Engineer: Which surface of the target does this nanobody cover? The target is an Actinomycetes protein containing a bifunctional DNA primase/polymerase N-terminal domain.

Target sequence: MGYAVNGHHNIGFVLGDGFACIDLDHCLDGGRPNDAASEFLKSYPKHYIEISPSGDGLHIWGTADEGPGTRRIENGLSVERYTTGRYITVTGRVFQPGNLLPL

Starting nanobody: EVQLVESGGGLVQPGGSLRLSCAASGFTISSNRIHWVRQAPGKGLEWIGRINKSGRAVYAPSLKSLVTISRDNSKNTLYLQMNSLRAEDTATYYCVRGFGIPPLGDGDHWGQGTTVTVSS

This is the structural model for those sequences.
């Protein structure tokens, strides 16, 4: 590899071209997912997941076809899904190591 | 064998312009997503932008007015044009083939990098 791996991970990335993110807002208490988030995350066992910049949410990174953003409430959990048009911070604060898999 | 070779780096004065090249071999650039990234000394990777298969480029918002990604399919070469260069643009610049870049997935092939130094 010709690049140095030492460094800060707070970079940004523009979604699109298959690159997508699910944003779970206000779902961590003391770093632990609440019951609704824990249940939701069972569908994403191998996905790459980061702690959001606020520290109390999660970003589930993966792939999806481009479409309009969606937002809904599931068991009191705020679930937003974006597939284009956003510049999202990549925090490097790993909640779950994993892959960029279909969302 | 898949290879990416960056060139065109060097010393440039503040306010100057520079065009970097990324020559690809072993694959067709127009069939792949390719990113430009950079790493300043002592800092982490910074994503500059990508070019998709249709030739449309997307850029980090802070760099959007300062850089342009283009390609020449007949030469199988990708370009990064940089304008109004400043000291903070001093970095090693890489082209990367792949879906994402670390920490969002790994690029599957990286060039060796070309170093740009912006100094008065």
């Amino acid at each position: 590899m010709g690049y140095a791996v030492n460094g800060h991970h707070n970079i940004g990335f523009v979604l699109g071209d298959g690159f997508a993110c699910i944003d779970l807002d206000h779902c961590l208490d003391g770093g632990r997912p609440n019951d609704a988030a824990s249940e939701f995350l069972k569908s994403y066992p191998k996905h790459y997941i980061e702690i959001s910049p606020s520290g109390d949410g999660l970003h589930i990174w993966g792939t999806a076809d481009e479409g309009p953003g969606t937002r809904r409430i599931e068991n009191g959990l705020s679930v937003e899904r974006y597939t284009t048009g956003r510049y999202i911070t990549v925090t490097g604060r790993v909640f779950q190591p994993g892959n960029l898999l279909p969302l | 064998e898949v290879q990416l070779v960056e060139s065109g780096g060097g010393l440039v004065q503040p306010g100057g312009s520079l065009r970097l090249s990324c020559a690809a071999s072993g694959f067709t650039i127009s069939s792949n997503r390719i990113h430009w990234v950079r790493q300043a000394p002592g800092k982490g990777l910074e994503w500059i932008g990508r070019i998709n298969k249709s030739g449309r480029a997307v850029y980090a918002p802070s760099l959007k007015s300062l850089v342009t990604i283009s390609r020449d399919n007949s030469k199988n070469t990708l370009y990064l044009q940089m304008n109004s260069l400043r000291a903070e643009d001093t970095a090693t610049y890489y082209c990367v083939r792949g879906f994402g870049i670390p920490p969002l997935g790994d690029g599957d092939h990286w060039g060796q990098g070309t170093t740009v130094t912006v100094s008065s």

Analyst: It covers a hydrophobic strand surface around target Phe13 and Val14, and a neighbouring loop bearing Asp17. Numbered sequentially, without an antibody scheme, binder Trp47 lies on the strand while Arg33, Arg50 and Asn52 surround the aspartate. All structures and outcomes here are computed, not measured.

Engineer: What do P103I and G105F do in CDR3?

Analyst: They are predicted to strengthen binding, and this design becomes the running best. Pro103 only grazes target Tyr48, whereas isoleucine rests against it. Phe105 finds no steady partner, but the binder shifts, bringing its Ile101 onto target Phe13. Better hydrophobic packing is a plausible cause.

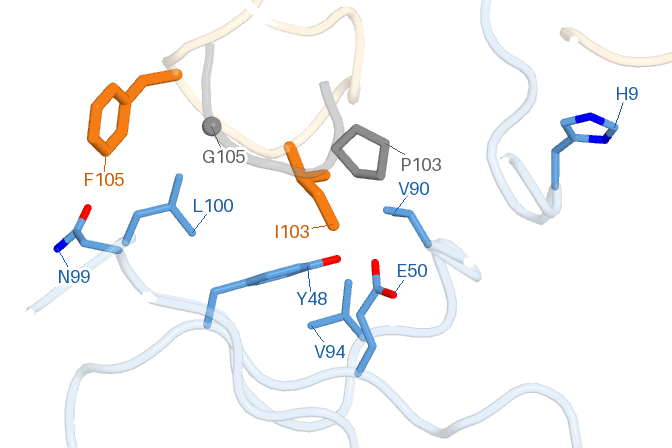
P103I and G105F near target Tyr48 and Val90, with old side chains gray, new ones orange and target residues blue. These views use one predicted model apiece and draw its polar contacts as dashes; the discussion ignores those that don't recur across predictions.

Engineer: What about V58A, I103L, F105G and D106G?

Analyst: Binding is predicted to weaken, so they are dropped. Ala58 still meets target Val14, and Leu103 target Tyr48. Framework Trp110 loses target Tyr3, but the contacts single out no one change.

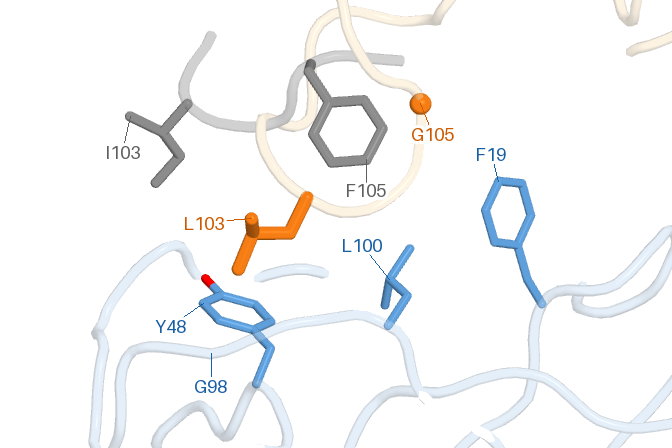
I103L and F105G near target Phe19 and Tyr48.

Engineer: And R50Q with F105D?

Analyst: That pair is predicted to weaken binding sharply, leaving no reliable pose. In CDR2, Arg50 forms a salt bridge with target Asp17 and hydrogen bonds to the target backbone at Val14 and Leu15. Glutamine, shorter and neutral, probably cannot replace that network.

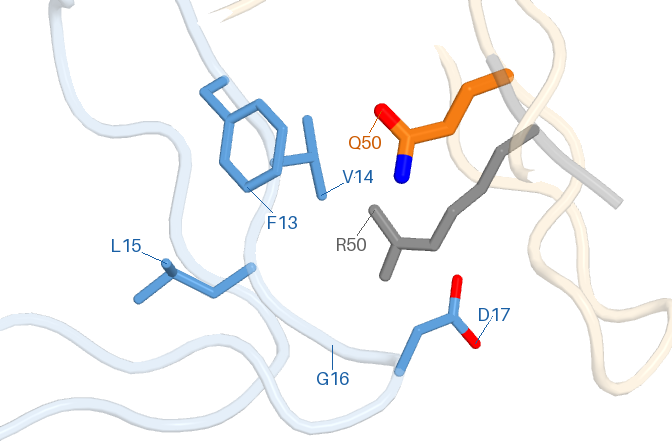
R50Q beside target Val14, Leu15 and Asp17.

Engineer: How do R33Q, R50Y, G100E and D106T fare?

Analyst: Predicted binding weakens greatly, and no dependable pose emerges. Both replaced arginines engage target Asp17, while the two CDR3 positions have no stable contacts. Losing Arg50 is again a suspect.

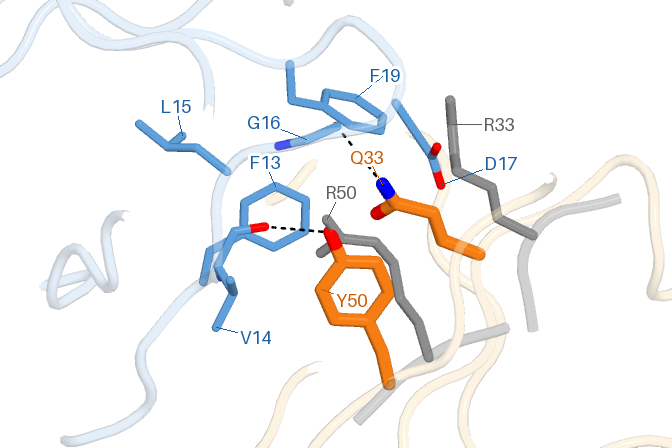
R50Y and R33Q around target Asp17 and Phe19.

Engineer: Suppose the changes are N52L, V58K, I103W and G107V.

Analyst: They too are predicted to weaken binding greatly, with the placement uncertain. Leucine cannot reproduce Asn52's hydrogen bond to target Asp17, lysine puts charge where Val58 meets target Val14, and tryptophan may crowd target Tyr48. Any could contribute.

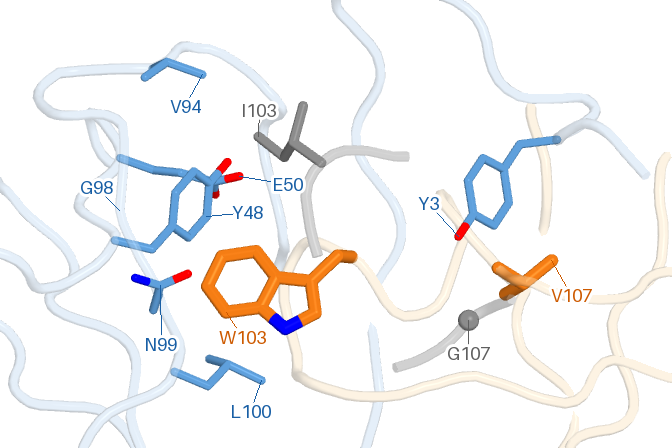
I103W and G107V overlaid near target Tyr3 and Tyr48.

Engineer: What happens with R33E, R50I, G100H and F105Y?

Analyst: Much weaker binding is predicted, without a trustworthy pose. Isoleucine removes Arg50's salt bridge, and glutamate at binder position 33 may repel target Asp17.

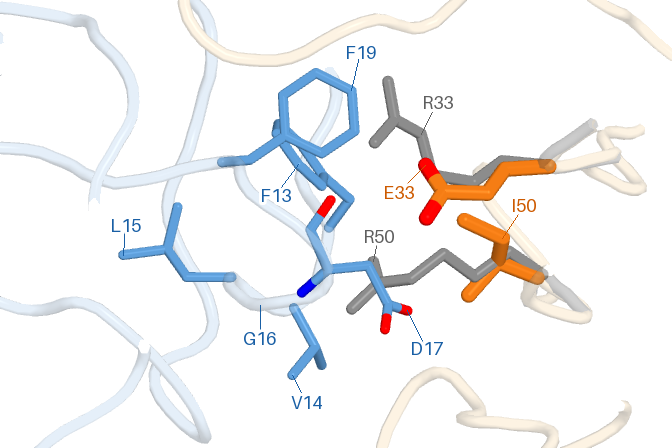
R50I and R33E overlaid near target Val14 and Asp17.

Engineer: And R33F, A57K, I101P and L104G?

Analyst: These are predicted to strengthen binding, and all four enter the running best. In CDR1, Phe33 gives up arginine's backbone hydrogen bond but still lies against target Asp17. Pro101 keeps isoleucine's contacts with target Phe13 and Val90 and adds Trp61. Gly104 loses leucine's contact with target Leu100, and Lys57 has no steady partner. As the pose moves, binder His35 and Pro102 reach target Phe13, and binder Phe99 reaches target Thr63. A reshaped CDR3 may fit the hydrophobic surface better, though no change is isolated.

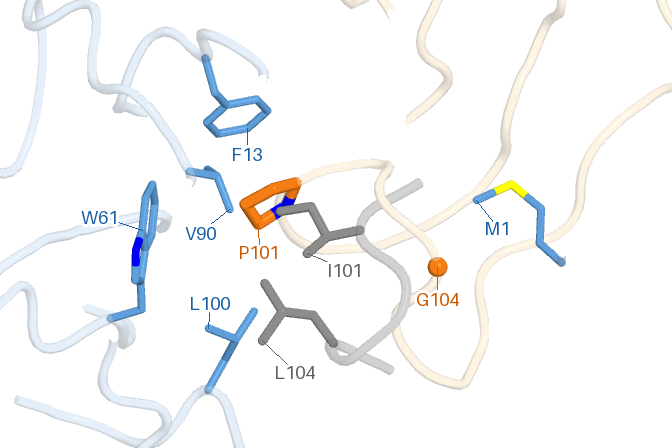
I101P and L104G near target Phe13, Trp61 and Leu100.

Engineer: What do R50H and R56H do?

Analyst: They are predicted to weaken binding severely, and the pose is unresolved. In the running best, both CDR2 arginines form salt bridges with target Asp17, and Arg56 also pairs with target Glu66. Histidine is shorter and mostly neutral, so it likely serves this acidic patch poorly.

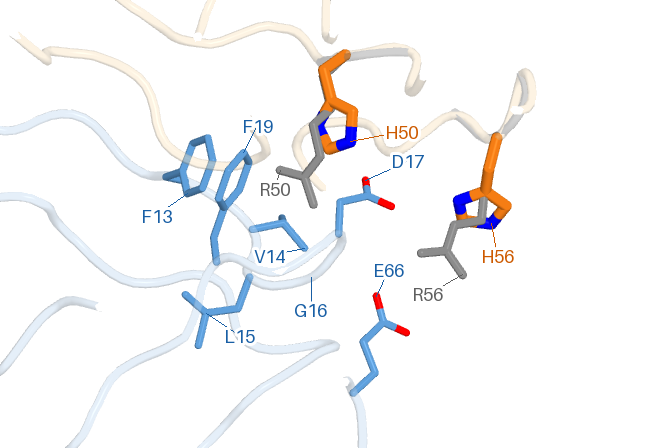
R50H and R56H overlaid near target Asp17 and Glu66.

Engineer: How about F33Y with P102I?

Analyst: Predicted binding weakens sharply, with no reliable placement. Beforehand, Phe33 rests on target Asp17 and Pro102 on target Phe13. One change adds a hydroxyl and the other frees the backbone, but the contacts do not explain the loss.

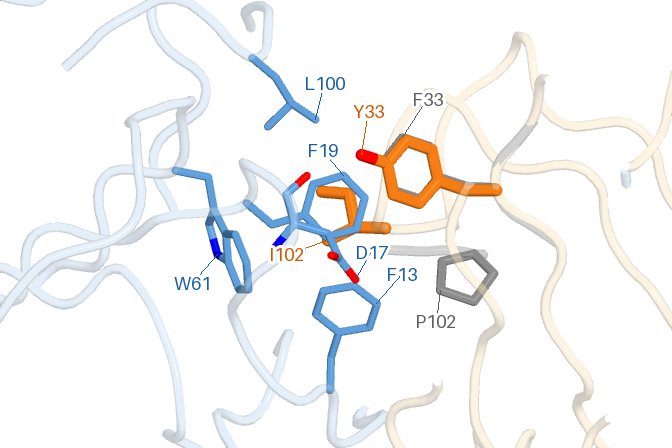
P102I and F33Y overlaid near target Phe13 and Asp17.

Engineer: And P101E with I103T?

Analyst: This design is predicted to bind far more weakly and has no settled pose. Pro101 sits against target Phe13, Trp61 and Val90, and Ile103 against target Ile11 and Val90. Burying charged or polar groups among such residues is probably costly.

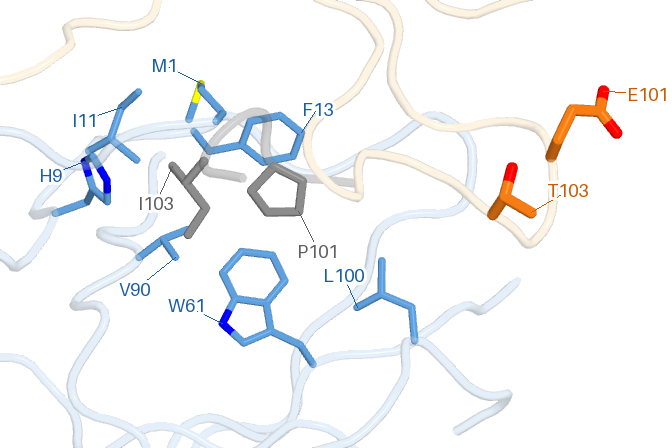
P101E and I103T overlaid near target Ile11, Phe13 and Trp61.

Engineer: What comes of F99K and F105Y?

Analyst: They are predicted to weaken binding, so the running best stands. Phe99 lies against target Phe19, Thr63 and Leu100, while lysine only brushes Phe19 and Leu100. Tyr105 trades phenylalanine's packing on target Tyr48 and Leu100 for glancing contacts, mostly at the target's N-terminus. Either loss could matter.

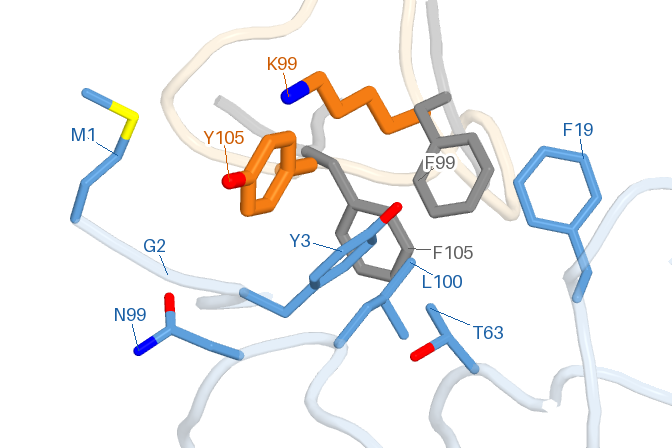
F105Y and F99K near target Tyr3, Phe19 and Leu100.

Engineer: And F99K with P102I?

Analyst: Together they are predicted to strengthen binding, and both are carried forward. Ile102 keeps proline's contact with target Phe13 and takes over target Phe19 and Leu100, which Lys99 leaves. The binder shifts, so framework Gln39 hydrogen bonds to target His8 and Leu45 meets target Val5 and His8, while binder His35 and Trp47 lose some packing. Each change also appears in a design that fares worse, so their effects seem to depend on their partners. Perhaps removing Phe99 makes room for Ile102.

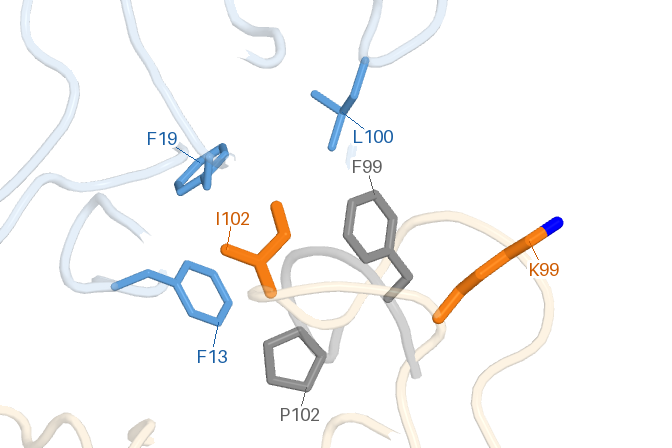
P102I and F99K near target Phe13, Phe19 and Leu100.

Engineer: What about N52M, R56S, I102L and I103V?

Analyst: Binding is predicted to weaken greatly, and the pose becomes uncertain. The CDR3 changes are conservative, but those in CDR2 remove Asn52's hydrogen bond to target Asp17 and Arg56's salt bridges, which may matter more.

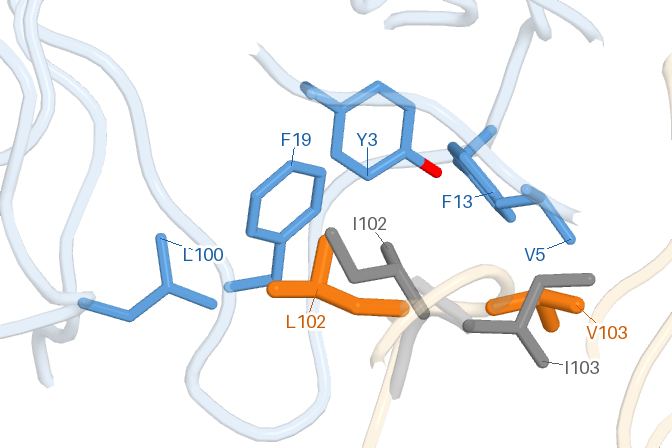
I102L and I103V overlaid near target Val5, Phe13 and Phe19.

Engineer: How do N52S, Y59F, I102L and G104M fare?

Analyst: They are predicted to weaken binding sharply. Ser52 loses the hydrogen bond to target Asp17. In a shifted pose, Leu102 leaves target Phe13 and Phe19 for Tyr48, and the framework loses target His8. Binder positions 59 and 104 remain marginal contacts. Side-chain shape may matter at 102, though that change is not isolated.

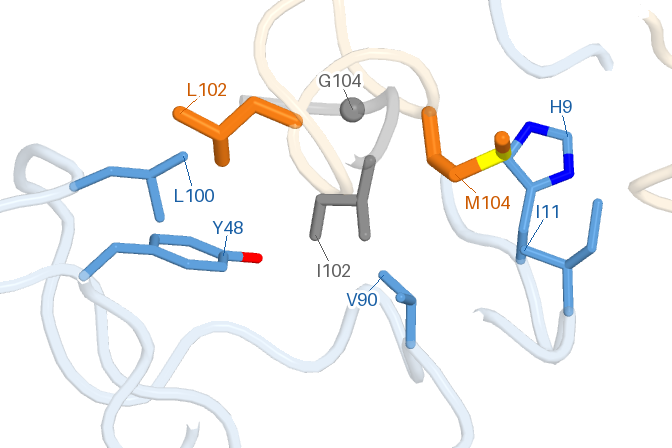
I102L and G104M near target Ile11, Tyr48 and Leu100.

Engineer: What do I103P and F105Y do?

Analyst: Much weaker binding is predicted. Ile103 makes a backbone hydrogen bond to target Tyr3 and touches target Val5 and Phe13. Proline, which lacks a backbone NH, loses that bond and sits on target Ile11 and Phe13. Tyr105 keeps target Tyr48 and bonds to the backbone of target Gly98, but leaves Tyr3 and Leu100. The framework also slips off target Val5 and His8, so the new contacts apparently fail to compensate.

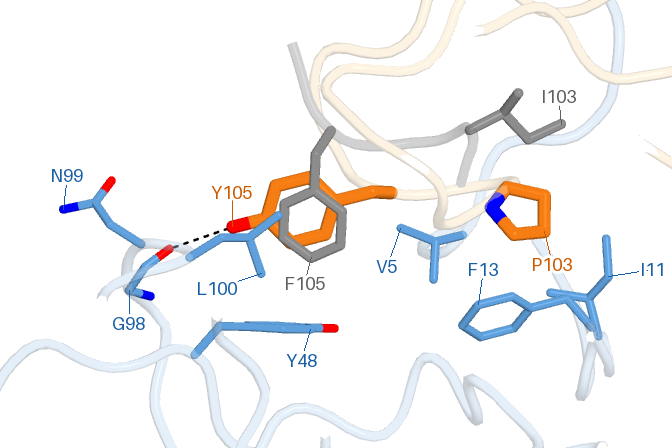
F105Y and I103P near target Phe13, Tyr48 and Gly98.

Engineer: And N52Y, R56E, I102L and F105Y?

Analyst: These are predicted to weaken binding severely, with no dependable pose. Glu56 puts negative charge where arginine pairs with target Asp17 and Glu66, so repulsion is plausible. Asn52's hydrogen bond and the CDR3 packing may suffer too.

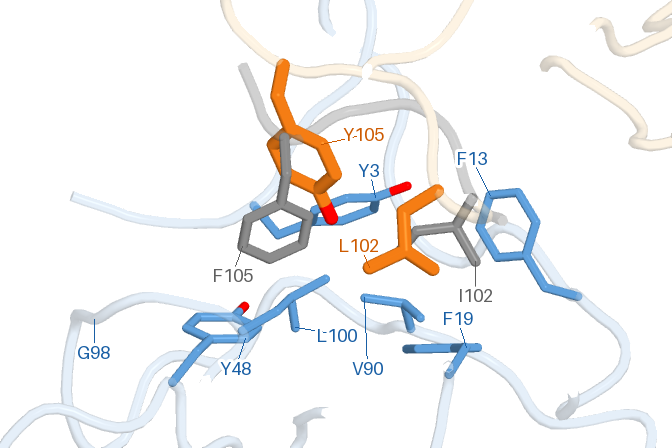
I102L and F105Y overlaid near target Phe13, Tyr48 and Leu100.

Engineer: What about R50K with I103D?

Analyst: Predicted binding weakens greatly, and the placement is unresolved. Lysine keeps the charge but may not bridge target Asp17 and the Val14 and Gly16 backbone as arginine does. Aspartate brings charge to Ile103's hydrophobic site on target Val5 and Phe13. Either could be responsible.

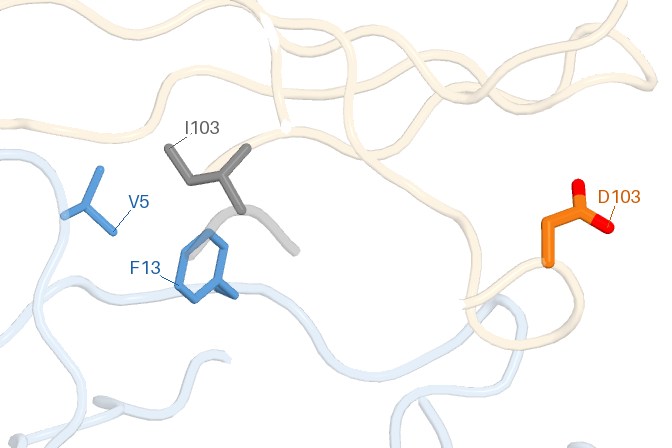
I103D overlaid near target Val5 and Phe13.

Engineer: Which design is best overall?

Analyst: The one carrying R33F, A57K, F99K, I101P, P102I, P103I, L104G and G105F. It is predicted to bind far more strongly than the start, with a confidently modelled interface.

Final sequence: EVQLVESGGGLVQPGGSLRLSCAASGFTISSNFIHWVRQAPGKGLEWIGRINKSGRKVYAPSLKSLVTISRDNSKNTLYLQMNSLRAEDTATYYCVRGKGPIIGFDGDHWGQGTTVTVSS

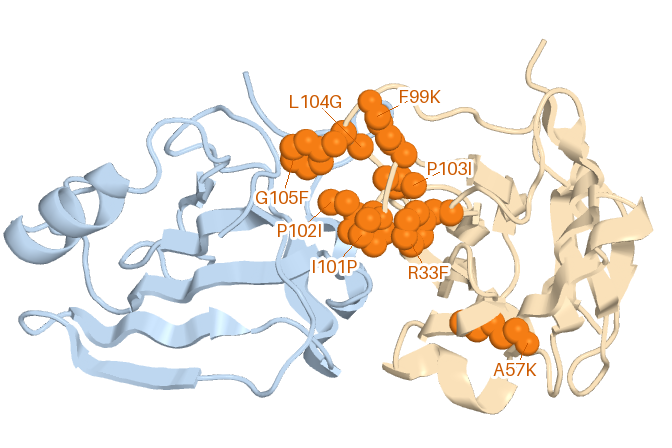
The final complex, with the target pale blue, the binder pale orange and side chains that differ from the start as orange spheres.

Engineer: So what does this target want from a binder?

Analyst: The predictions favor positive charge and hydrogen bonding at its acidic patch, with binder Arg50, Asn52 and Arg56 around target Asp17 and Phe33 packed alongside. For target Phe13, Phe19, Tyr48 and Leu100, they favor a hydrophobic CDR3 with Pro101, Ile102, Ile103 and Phe105. The framework contributes too, through Trp47 on target Phe13 and Val14, and Gln39 and Leu45 at target His8.

They disfavor replacing those three CDR2 residues, putting acidic or polar side chains at binder positions 101 and 103, and even the modest changes I102L and F105Y. Because every design combines changes, these preferences remain inferences.